A surface that mixes arginines with aromatic rings asks two things of a binder: polar partners for charges that are costly to remove from water, and nonpolar groups shaped to cover the rings. The site considered here, on an EthD domain-containing protein from Nocardioidaceae, is such a surface, built mostly from loops and helices. The binder is a 126-residue nanobody. Nothing was tested at the bench, and all structures and effects on binding are model predictions.

Target sequence: MKVGILGSCVSRDAFGLHEDALGKPAAYFARSALASVMSPTPFTGVDLSAISSPFQRSVVAMDLEKAFVPWLETADVDLLVVDCIEERFALVVAPDGGTATRSSEFVSAGADISHCELVRPNTPDALARWTAAWARFVAAVDAAGIRERVRINRVRWATEFDGPGAEFPAFYNPQRIRRSNEFLESVHARMEQDLEPEQFWRYDDAELLAASQHQWGPAPFHYTPAFYRRFVQHVTGGPAGGPRP

Starting nanobody: QVQLVESGGGLVQPGGSLRLSCAASGFTFNQFDMNWVRQPPGKGLEWVSGISAKGDDTTYADSVEGRFTIIRDNDKKMVYLQMTSLKTEDTAVYYCAKDDGDMGAGGGPIGNGASEGQGTQVTVSS

Backbone model:
């Protein structure tokens, strides 16, 4: 099973946890909001040498250079898994239209963005830019002949933990969680206009609890082992989305 | 070096008012959202209010909405918290925090290094 991922650790971590069942993903485009991924204009002027991790440098480079669309044109995957967790990031928009995702990795490169517009997540402007980018995404997967291979990892930010004794960091306050989930609901509803119901991977409420003991600490998108096992079932075992007989 | 210096705390009676100030330096202030967080006695940090980098969007915890107002001045690199109708449960050390936005690493701890100063004590007591 050859799986490309446009998304986040939410879709990626199951591959590391269940490598015997999933193998490695064929591609992983991370730290990228869709409006940046689908922008036609590269974002230039960033010195990536300040980013010491080769992995982190690579994900920022792919976002800035717009590597996803060229990759998609020749992609050889059985599934393209998409999640919307990275829509939590702001966009950086240069006067020439160059667009980047404001991840910690991007910020750590130290580029001067005082001349750029920052588009905040979970706002009407962010939704409008996402919607235009989604239209371009649909056109691109149609042109590549793989629209039917798209799968939406349809998650939401957890509001509760699976057990006592954990709290979200103050940054993940109830209003931020609520606004993020409203945004996710809006973008998922828009995707449903263009994709079939069986292309959406859904979870029970208990599967979308935050893990009180997670290797990366508490966050609304650091889920329990049950979530990652359900993800494996979506990839390997479900009748989900295609004729398989 | 990011530096945030809070001031304006004090002792006030219930129903009273205070205005907290935060002087920022060491970063491009107008590119970052800013927040107020507080630590009540014997408890962890609790988010109070946030303001966008441009100052055009503000958010509040339910417990303070309608009573507190967050304001910023990008020319002076200042953030303020105007507090009114103060209650005893508002007693806390208040910190101003630089909000780097959600920048999370894949599967790792969130690098939301809210840089914070020493804080300013607010005590609401009759």
């Amino acid at each position: 099973m050859k799986v490309g991922i446009l998304g986040s650790c939410v879709s990626r971590d199951a591959f590391g946890l269940h490598e015997d069942a999933l193998g490695k993903p064929a591609a992983y485009f991370a730290r990228s909001a869709l409006a940046s991924v689908m922008s036609p204009t590269p974002f230039t002027g960033v010195d990536l040498s300040a980013i010491s991790s080769p992995f982190q440098r690579s994900v920022v480079a792919m976002d800035l250079e717009k590597a996803f669309v060229p990759w998609l044109e020749t992609a050889d995957v059985d599934l393209l898994v998409v999640d919307c967790i990275e829509e939590r990031f702001a966009l950086v928009v240069a006067p020439d239209g160059g667009t980047a995702t404001r991840s910690s990795e991007f910020v750590s490169a130290g580029a001067d963005i005082s001349h750029c517009e920052l588009v905040r997540p979970n706002t009407p402007d962010a939704l409008a830019r996402w919607t235009a980018a989604w239209a371009r995404f649909v056109a691109a997967v149609d042109a590549a002949g793989i629209r039917e291979r798209v799968r939406i990892n349809r998650v939401r930010w957890a509001t509760e933990f699976d057990g006592p004794g954990a709290e979200f960091p103050a940054f993940y306050n109830p209003q931020r969680i609520r606004r993020s989930n409203e945004f996710l609901e809006s973008v998922h509803a828009r995707m449903e206009q263009d994709l079939e119901p069986e292309q959406f991977w859904r979870y029970d409420d208990a599967e979308l609890l935050a893990a009180s003991q997670h290797q990366w600490g508490p966050a609304p998108f650091h889920y329990t082992p049950a979530f990652y096992r359900r993800f494996v079932q979506h990839v390997t075992g479900g009748p989900a989305g295609g004729p398989r007989p | 070096q990011v530096q945030l210096v809070e001031s304006g705390g004090g002792l006030v009676q219930p129903g009273g008012s205070l205005r907290l100030s935060c002087a920022a330096s060491g970063f491009t202030f107008n590119q970052f959202d800013m927040n107020w967080v507080r630590q009540p006695p014997g408890k962890g940090l609790e988010w109070v209010s946030g303001i966008s980098a441009k100052g055009d969007d503000t958010t509040y915890a339910d417990s303070v909405e309608g009573r507190f107002t967050i304001i910023r001045d990008n020319d002076k690199k200042m953030v303020y918290l105007q507090m009114t109708s103060l209650k005893t449960e508002d007693t806390a050390v208040y910190y101003c925090a630089k909000d780097d936005g959600d920048m999370g690493a894949g599967g790792g701890p969130i690098g939301n290094g809210a840089s914070e100063g020493q804080g300013t004590q607010v005590t609401v007591s009759s």

Numbering is sequential along each chain and follows no antibody scheme. Each variant is made from, and compared with, the reference, meaning the best design up to that point.

The first variant changes binder Asp99 to Thr at the start of CDR3, the third antigen-binding loop, where the aspartate forms a salt bridge with Arg176 on a target helix. The replacement is predicted to be strongly deleterious. No reliable binding geometry emerges, plausibly because a short, uncharged threonine cannot sustain the ion pair.

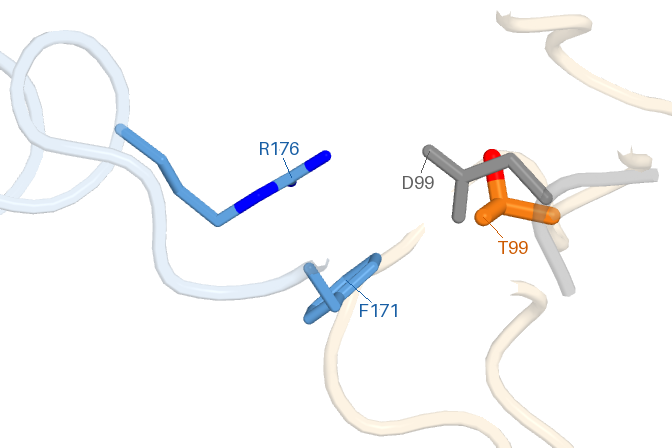
Asp99 to Thr, superposed on the earlier design's pose, with the old side chain gray, the new one orange, and target Phe171 and Arg176 blue. These views use one predicted model apiece and draw its polar contacts as dashes; the description keeps to bonds found in a majority of the models.

Further along CDR3, Ala105 to Tyr puts a phenol ring where a methyl group grazes target Arg31. A strongly deleterious effect is predicted. The nanobody can no longer be placed with confidence, which may mean that the loop has no room for a ring here.

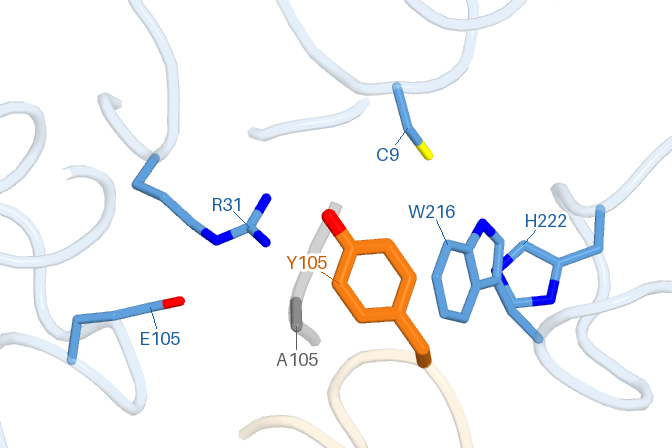
Ala105 to Tyr, superposed on the earlier design's pose, with target Arg31, Glu105, Trp216 and His222.

Ala105 to Leu exchanges the same methyl, lightly touching target Arg31, for a branched aliphatic chain. This is also predicted to be strongly deleterious, and the complex is again poorly defined. Since aromatic and aliphatic side chains fare alike, bulk is the likely difficulty.

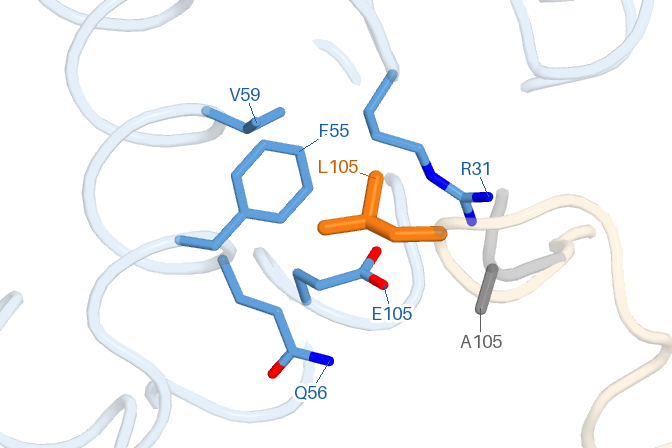
Ala105 to Leu, with target Arg31, Phe55, Gln56, Val59 and Glu105.

One variant combines Asp33 to Glu in CDR1 with Asp100 to Asn in CDR3. In the reference, Asp33 pairs with target Arg120, and Asp100 has a backbone hydrogen bond with target Arg102. Together the replacements are predicted to be severely deleterious. No trustworthy pose is obtained. The longer glutamate might misalign the salt bridge, but this variant cannot separate the two effects.

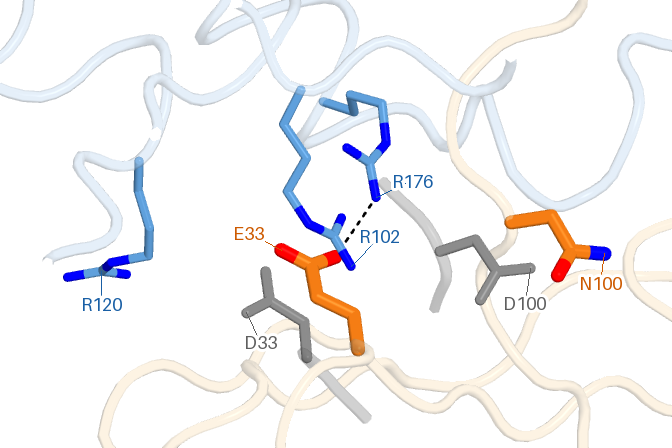
Asp33 to Glu and Asp100 to Asn, with target Arg102, Arg120 and Arg176.

Binder Asp99 to Tyr substitutes an aromatic ring for the carboxylate that pairs with target Arg176. The predicted effect is strongly deleterious, leaving the binding mode unresolved. Tyrosine and threonine differ greatly in size but both lack a charge, suggesting that charge is what this position supplies.

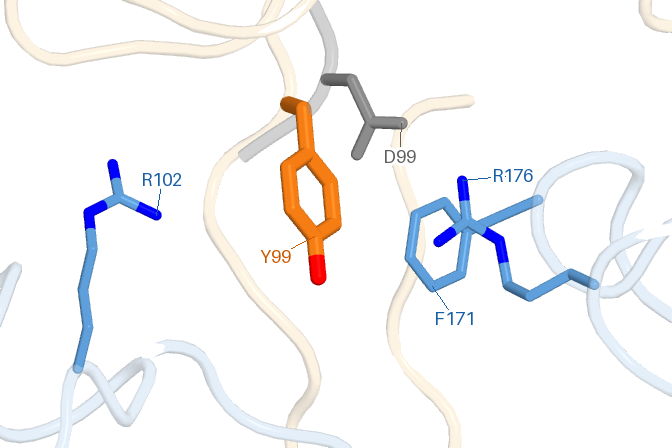
Asp99 to Tyr, with target Arg102, Phe171 and Arg176.

In CDR1, Gln31 to Asn shortens an amide side chain that makes only glancing contact with target Ser114 and Leu118. It is predicted to be strongly deleterious. No dependable complex results, and such light starting contacts do not explain so large an effect.

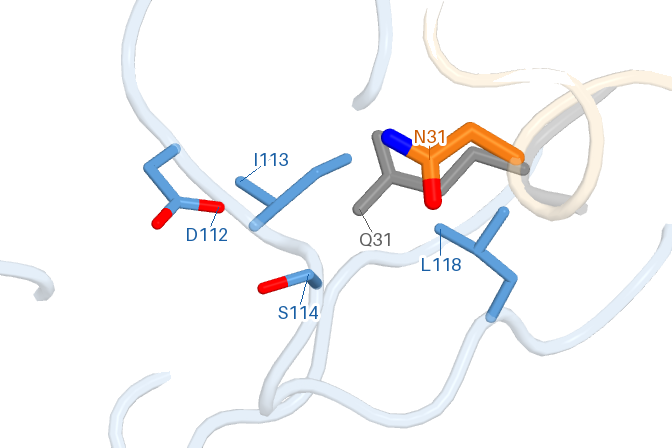
Gln31 to Asn, superposed on the earlier design's pose, with target Asp112, Ile113, Ser114 and Leu118.

Next to it, Phe32 to Met removes a binder ring that has no persistent contact with the target. The model predicts a strongly deleterious result and cannot settle on a pose. Interface contacts offer no explanation, although the ring may help hold the nanobody's loops in shape.

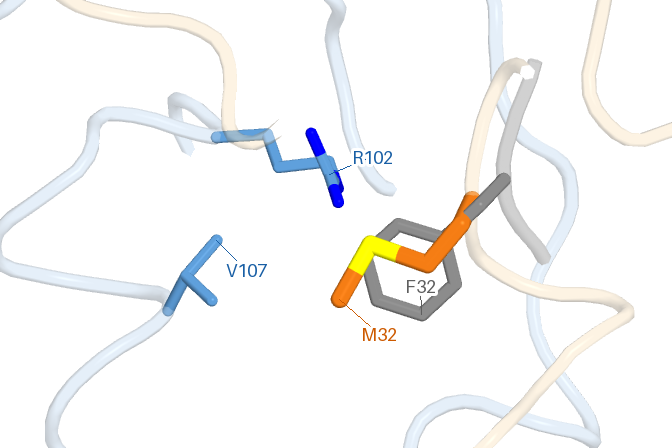
Phe32 to Met, with target Arg102 and Val107.

Another variant combines Asp100 to Asn with Ala105 to Gly in CDR3. Asp100 has the backbone hydrogen bond with target Arg102, while Ala105 grazes target Arg31. The pair is predicted to be strongly beneficial, and this variant becomes the reference. Asn100 keeps the hydrogen bond, Gly105 lightly touches target Ser104, and binder Asp102 stops lying against target Tyr172 while still hydrogen bonding to it. Glycine may relieve crowding or let the loop turn more easily, consistent with the results for tyrosine and leucine. Neither replacement is tested alone, however, so the credit belongs to the pair.

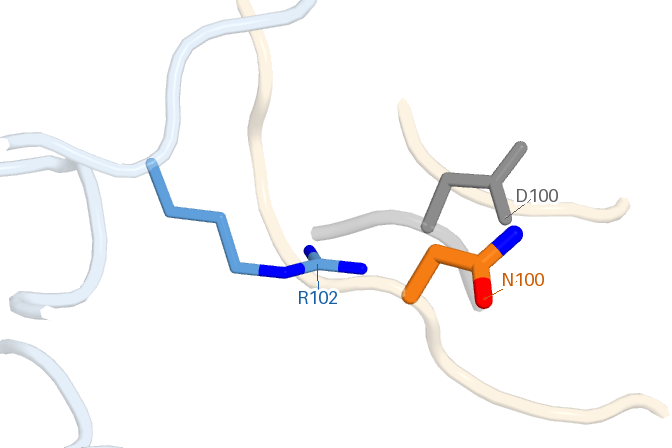
Asp100 to Asn, with target Arg102.

Binder Asp102 to Asn removes a CDR3 charge with little change of shape. The aspartate forms a salt bridge with target Arg88, hydrogen bonds to Tyr172 and rests against Phe171. The replacement is predicted to be strongly deleterious. The binding geometry becomes uncertain, probably because an amide can hydrogen bond but cannot balance the arginine's charge.

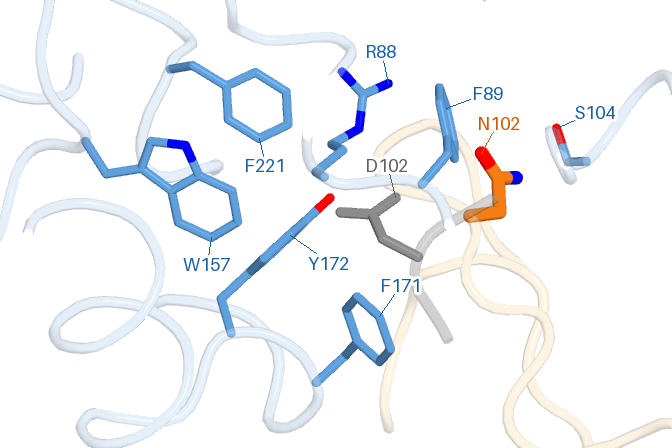
Asp102 to Asn, with target Arg88, Phe89, Phe171 and Tyr172.

Gly104 to Leu and Gly108 to Ile together add branched side chains to CDR3. Gly104 has a backbone hydrogen bond with target Arg31, whereas Gly108 has no consistent partner on the target. A severely deleterious effect is predicted for the combination, which yields no credible pose. Crowding or reduced backbone freedom at either position could be responsible.

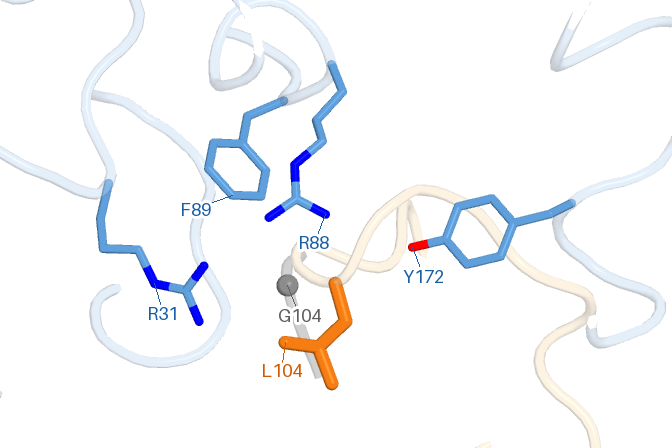
Gly104 to Leu, superposed on the earlier design's pose, with target Arg31, Arg88, Phe89 and Tyr172.

Near the end of CDR3, Ala114 to Leu enlarges a residue with no lasting target contact. This replacement is predicted to be strongly beneficial and is carried into the reference. Leu114 lies against Ala170 and Phe171 in a target loop, apparently covering a nonpolar patch beyond alanine's reach. Elsewhere, binder Asp102 regains its packing with target Tyr172, binder Gly104 forms a backbone hydrogen bond with target Arg88, and binder Pro109 meets target Trp216. Binder Met103 gives up its backbone hydrogen bonding with target Ser104, so the gain may partly reflect a resettling of the whole loop.

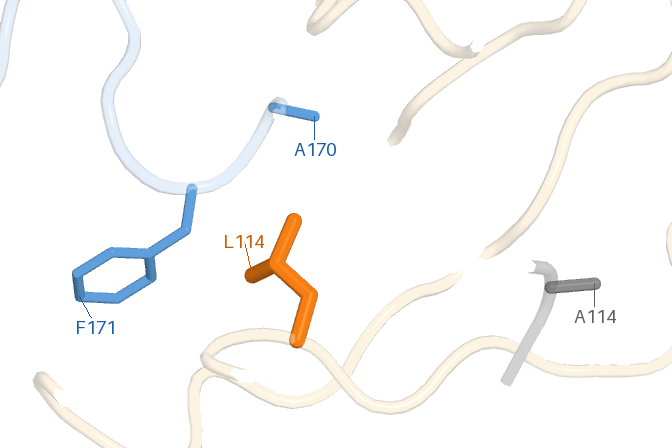
Ala114 to Leu, with the earlier binder superposed on the variant's pose, beside target Ala170 and Phe171.

Ile110 to Tyr alters a CDR3 side chain nestled among target Tyr172, Ala219, Phe221 and His222. The change is predicted to be deleterious. Tyrosine keeps Ala219 and His222 and reaches target Trp216, but loses Tyr172 and Phe221. The compact isoleucine seems to fit this aromatic cluster better than a long, flat ring does.

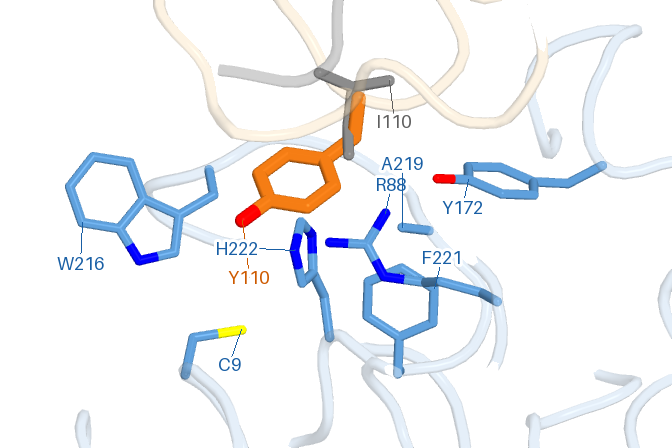
Ile110 to Tyr, with target Tyr172, Trp216, Ala219, Phe221 and His222.

In CDR2, Ala53 to Gln introduces a longer, polar side chain where alanine makes no regular contact with the target. The predicted effect is beneficial, and the variant becomes the reference. Gln53 hydrogen bonds to target Arg120 and lies along it, and binder Ser52 also comes into contact with that arginine. The likely gain is fuller enclosure of a charge already paired with binder Asp33.

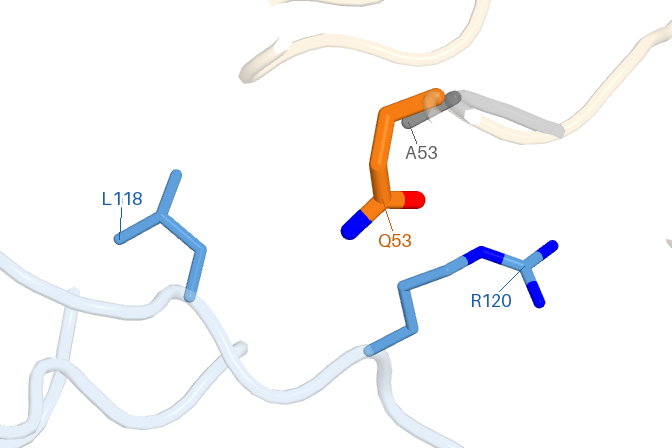
Ala53 to Gln, with target Leu118 and Arg120.

Binder Asp102 to Gly deletes the side chain that pairs with target Arg88, hydrogen bonds to Tyr172 and sits against Phe89 and Phe171. It is predicted to be strongly deleterious. Glycine only skims target Arg88, Phe89, Ser104 and Phe171. Binder Asn100 loses its bond with target Arg102, and binder Gln31 exchanges its hydrogen bonds to the backbone of target Ile113 and Cys116 for other contacts. As with asparagine, the missing carboxylate is the probable cause.

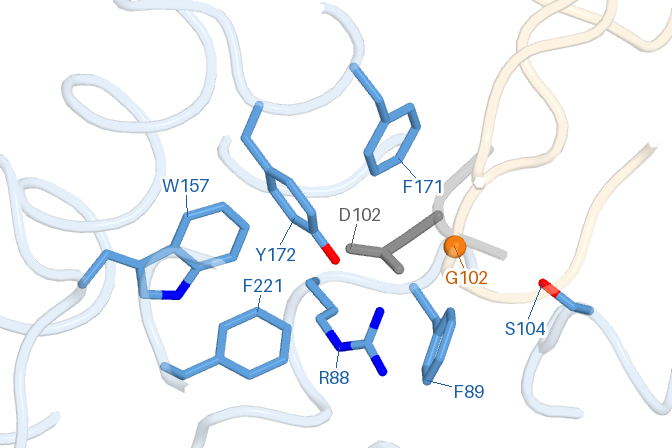
Asp102 to Gly, with target Arg88, Phe89, Ser104, Phe171 and Tyr172.

Leu114 to Val shortens the binder side chain that covers target Ala170 and Phe171. The model predicts a strongly deleterious effect. Valine retains only Phe171, binder Gln31 loses its hydrogen bonds to the target backbone, and binder Gln53 no longer lies along target Arg120. New contacts from binder Phe32 and Asp99 do not make up the difference. Like alanine, valine appears too short to span the patch.

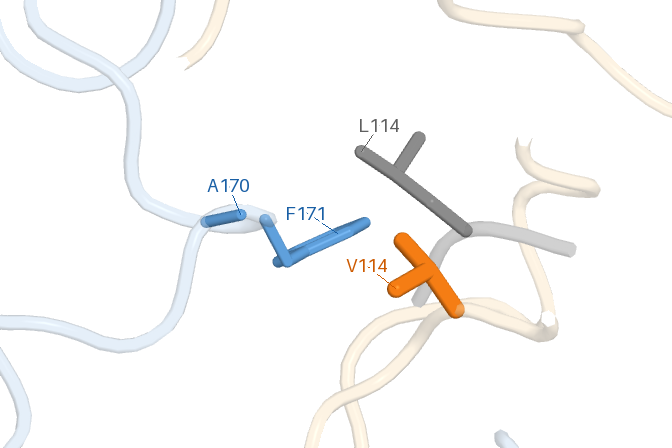
Leu114 to Val, with target Ala170 and Phe171.

Gly104 to Trp with Gly107 to Leu changes CDR3 glycines that make backbone hydrogen bonds with target Arg88 and Trp216, respectively. The combination is predicted to be strongly deleterious. Trp104 has backbone hydrogen bonds with target Arg31 and Arg88, hydrogen bonds to Tyr172, and lies among Tyr172, Trp216, Phe221 and His222. Leu107 touches target Phe55 instead of bonding to Trp216, and binder Ile110 reaches target Ser104. Meanwhile, binder Gln31 loses its bonds to the target backbone and Gln53 its packing with target Arg120. Bulk at one or both positions may gain local contacts at the cost of unseating the other loops.

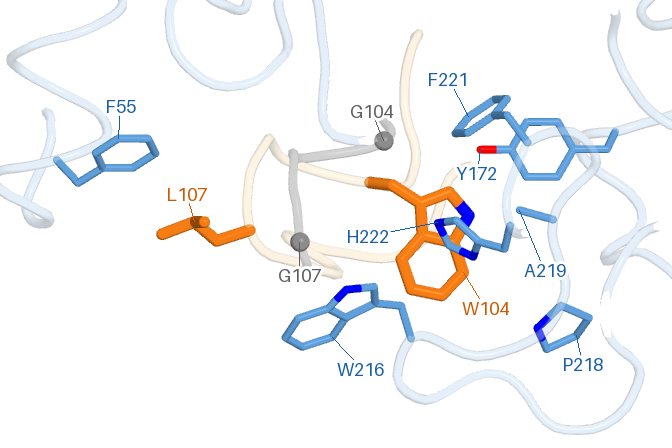
Gly104 to Trp and Gly107 to Leu, with target Phe55, Tyr172, Trp216, Phe221 and His222.

The best design of the series carries Ala53 to Gln, Asp100 to Asn, Ala105 to Gly and Ala114 to Leu. Relative to the start, this set is predicted to be strongly beneficial, and its interface is modelled with confidence.

Final nanobody: QVQLVESGGGLVQPGGSLRLSCAASGFTFNQFDMNWVRQPPGKGLEWVSGISQKGDDTTYADSVEGRFTIIRDNDKKMVYLQMTSLKTEDTAVYYCAKDNGDMGGGGGPIGNGLSEGQGTQVTVSS

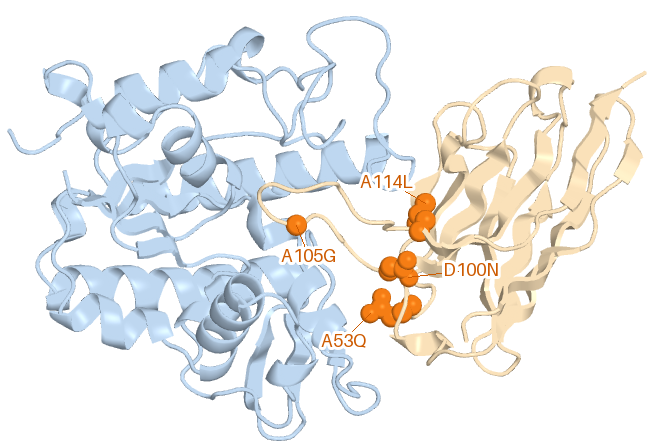
The whole final complex, with the target pale blue, the binder pale orange and the side chains that differ from the start as orange spheres.

For this target, the predictions favor a binder that answers arginines with aspartates: Asp33 for target Arg120, Asp99 for Arg176 and Asp102 for Arg88. Binder Asp57, which is never varied, also pairs with target Arg120 and Arg179. Glutamines add polar reach, at position 53 to target Arg120 and at position 31 to the backbone of target Ile113 and Cys116. The nonpolar patches are best served by aliphatic side chains of suitable length, with Leu114 over target Ala170 and Phe171 and Ile110 in the cluster around target Tyr172 and Phe221. Phenylalanine is preferred to methionine at binder position 32, where it rests on target Leu118 in the final complex.

The predictions also favor a glycine-rich CDR3, with Gly105 accompanied by Asn100, and with Gly104 and Gly107 making backbone hydrogen bonds. They disfavor removing the charge at binder position 99 or 102, shortening the side chain at 31 or 114, placing tyrosine at 110, and adding bulk to the stretch from 104 to 108, even where that bulk makes new contacts.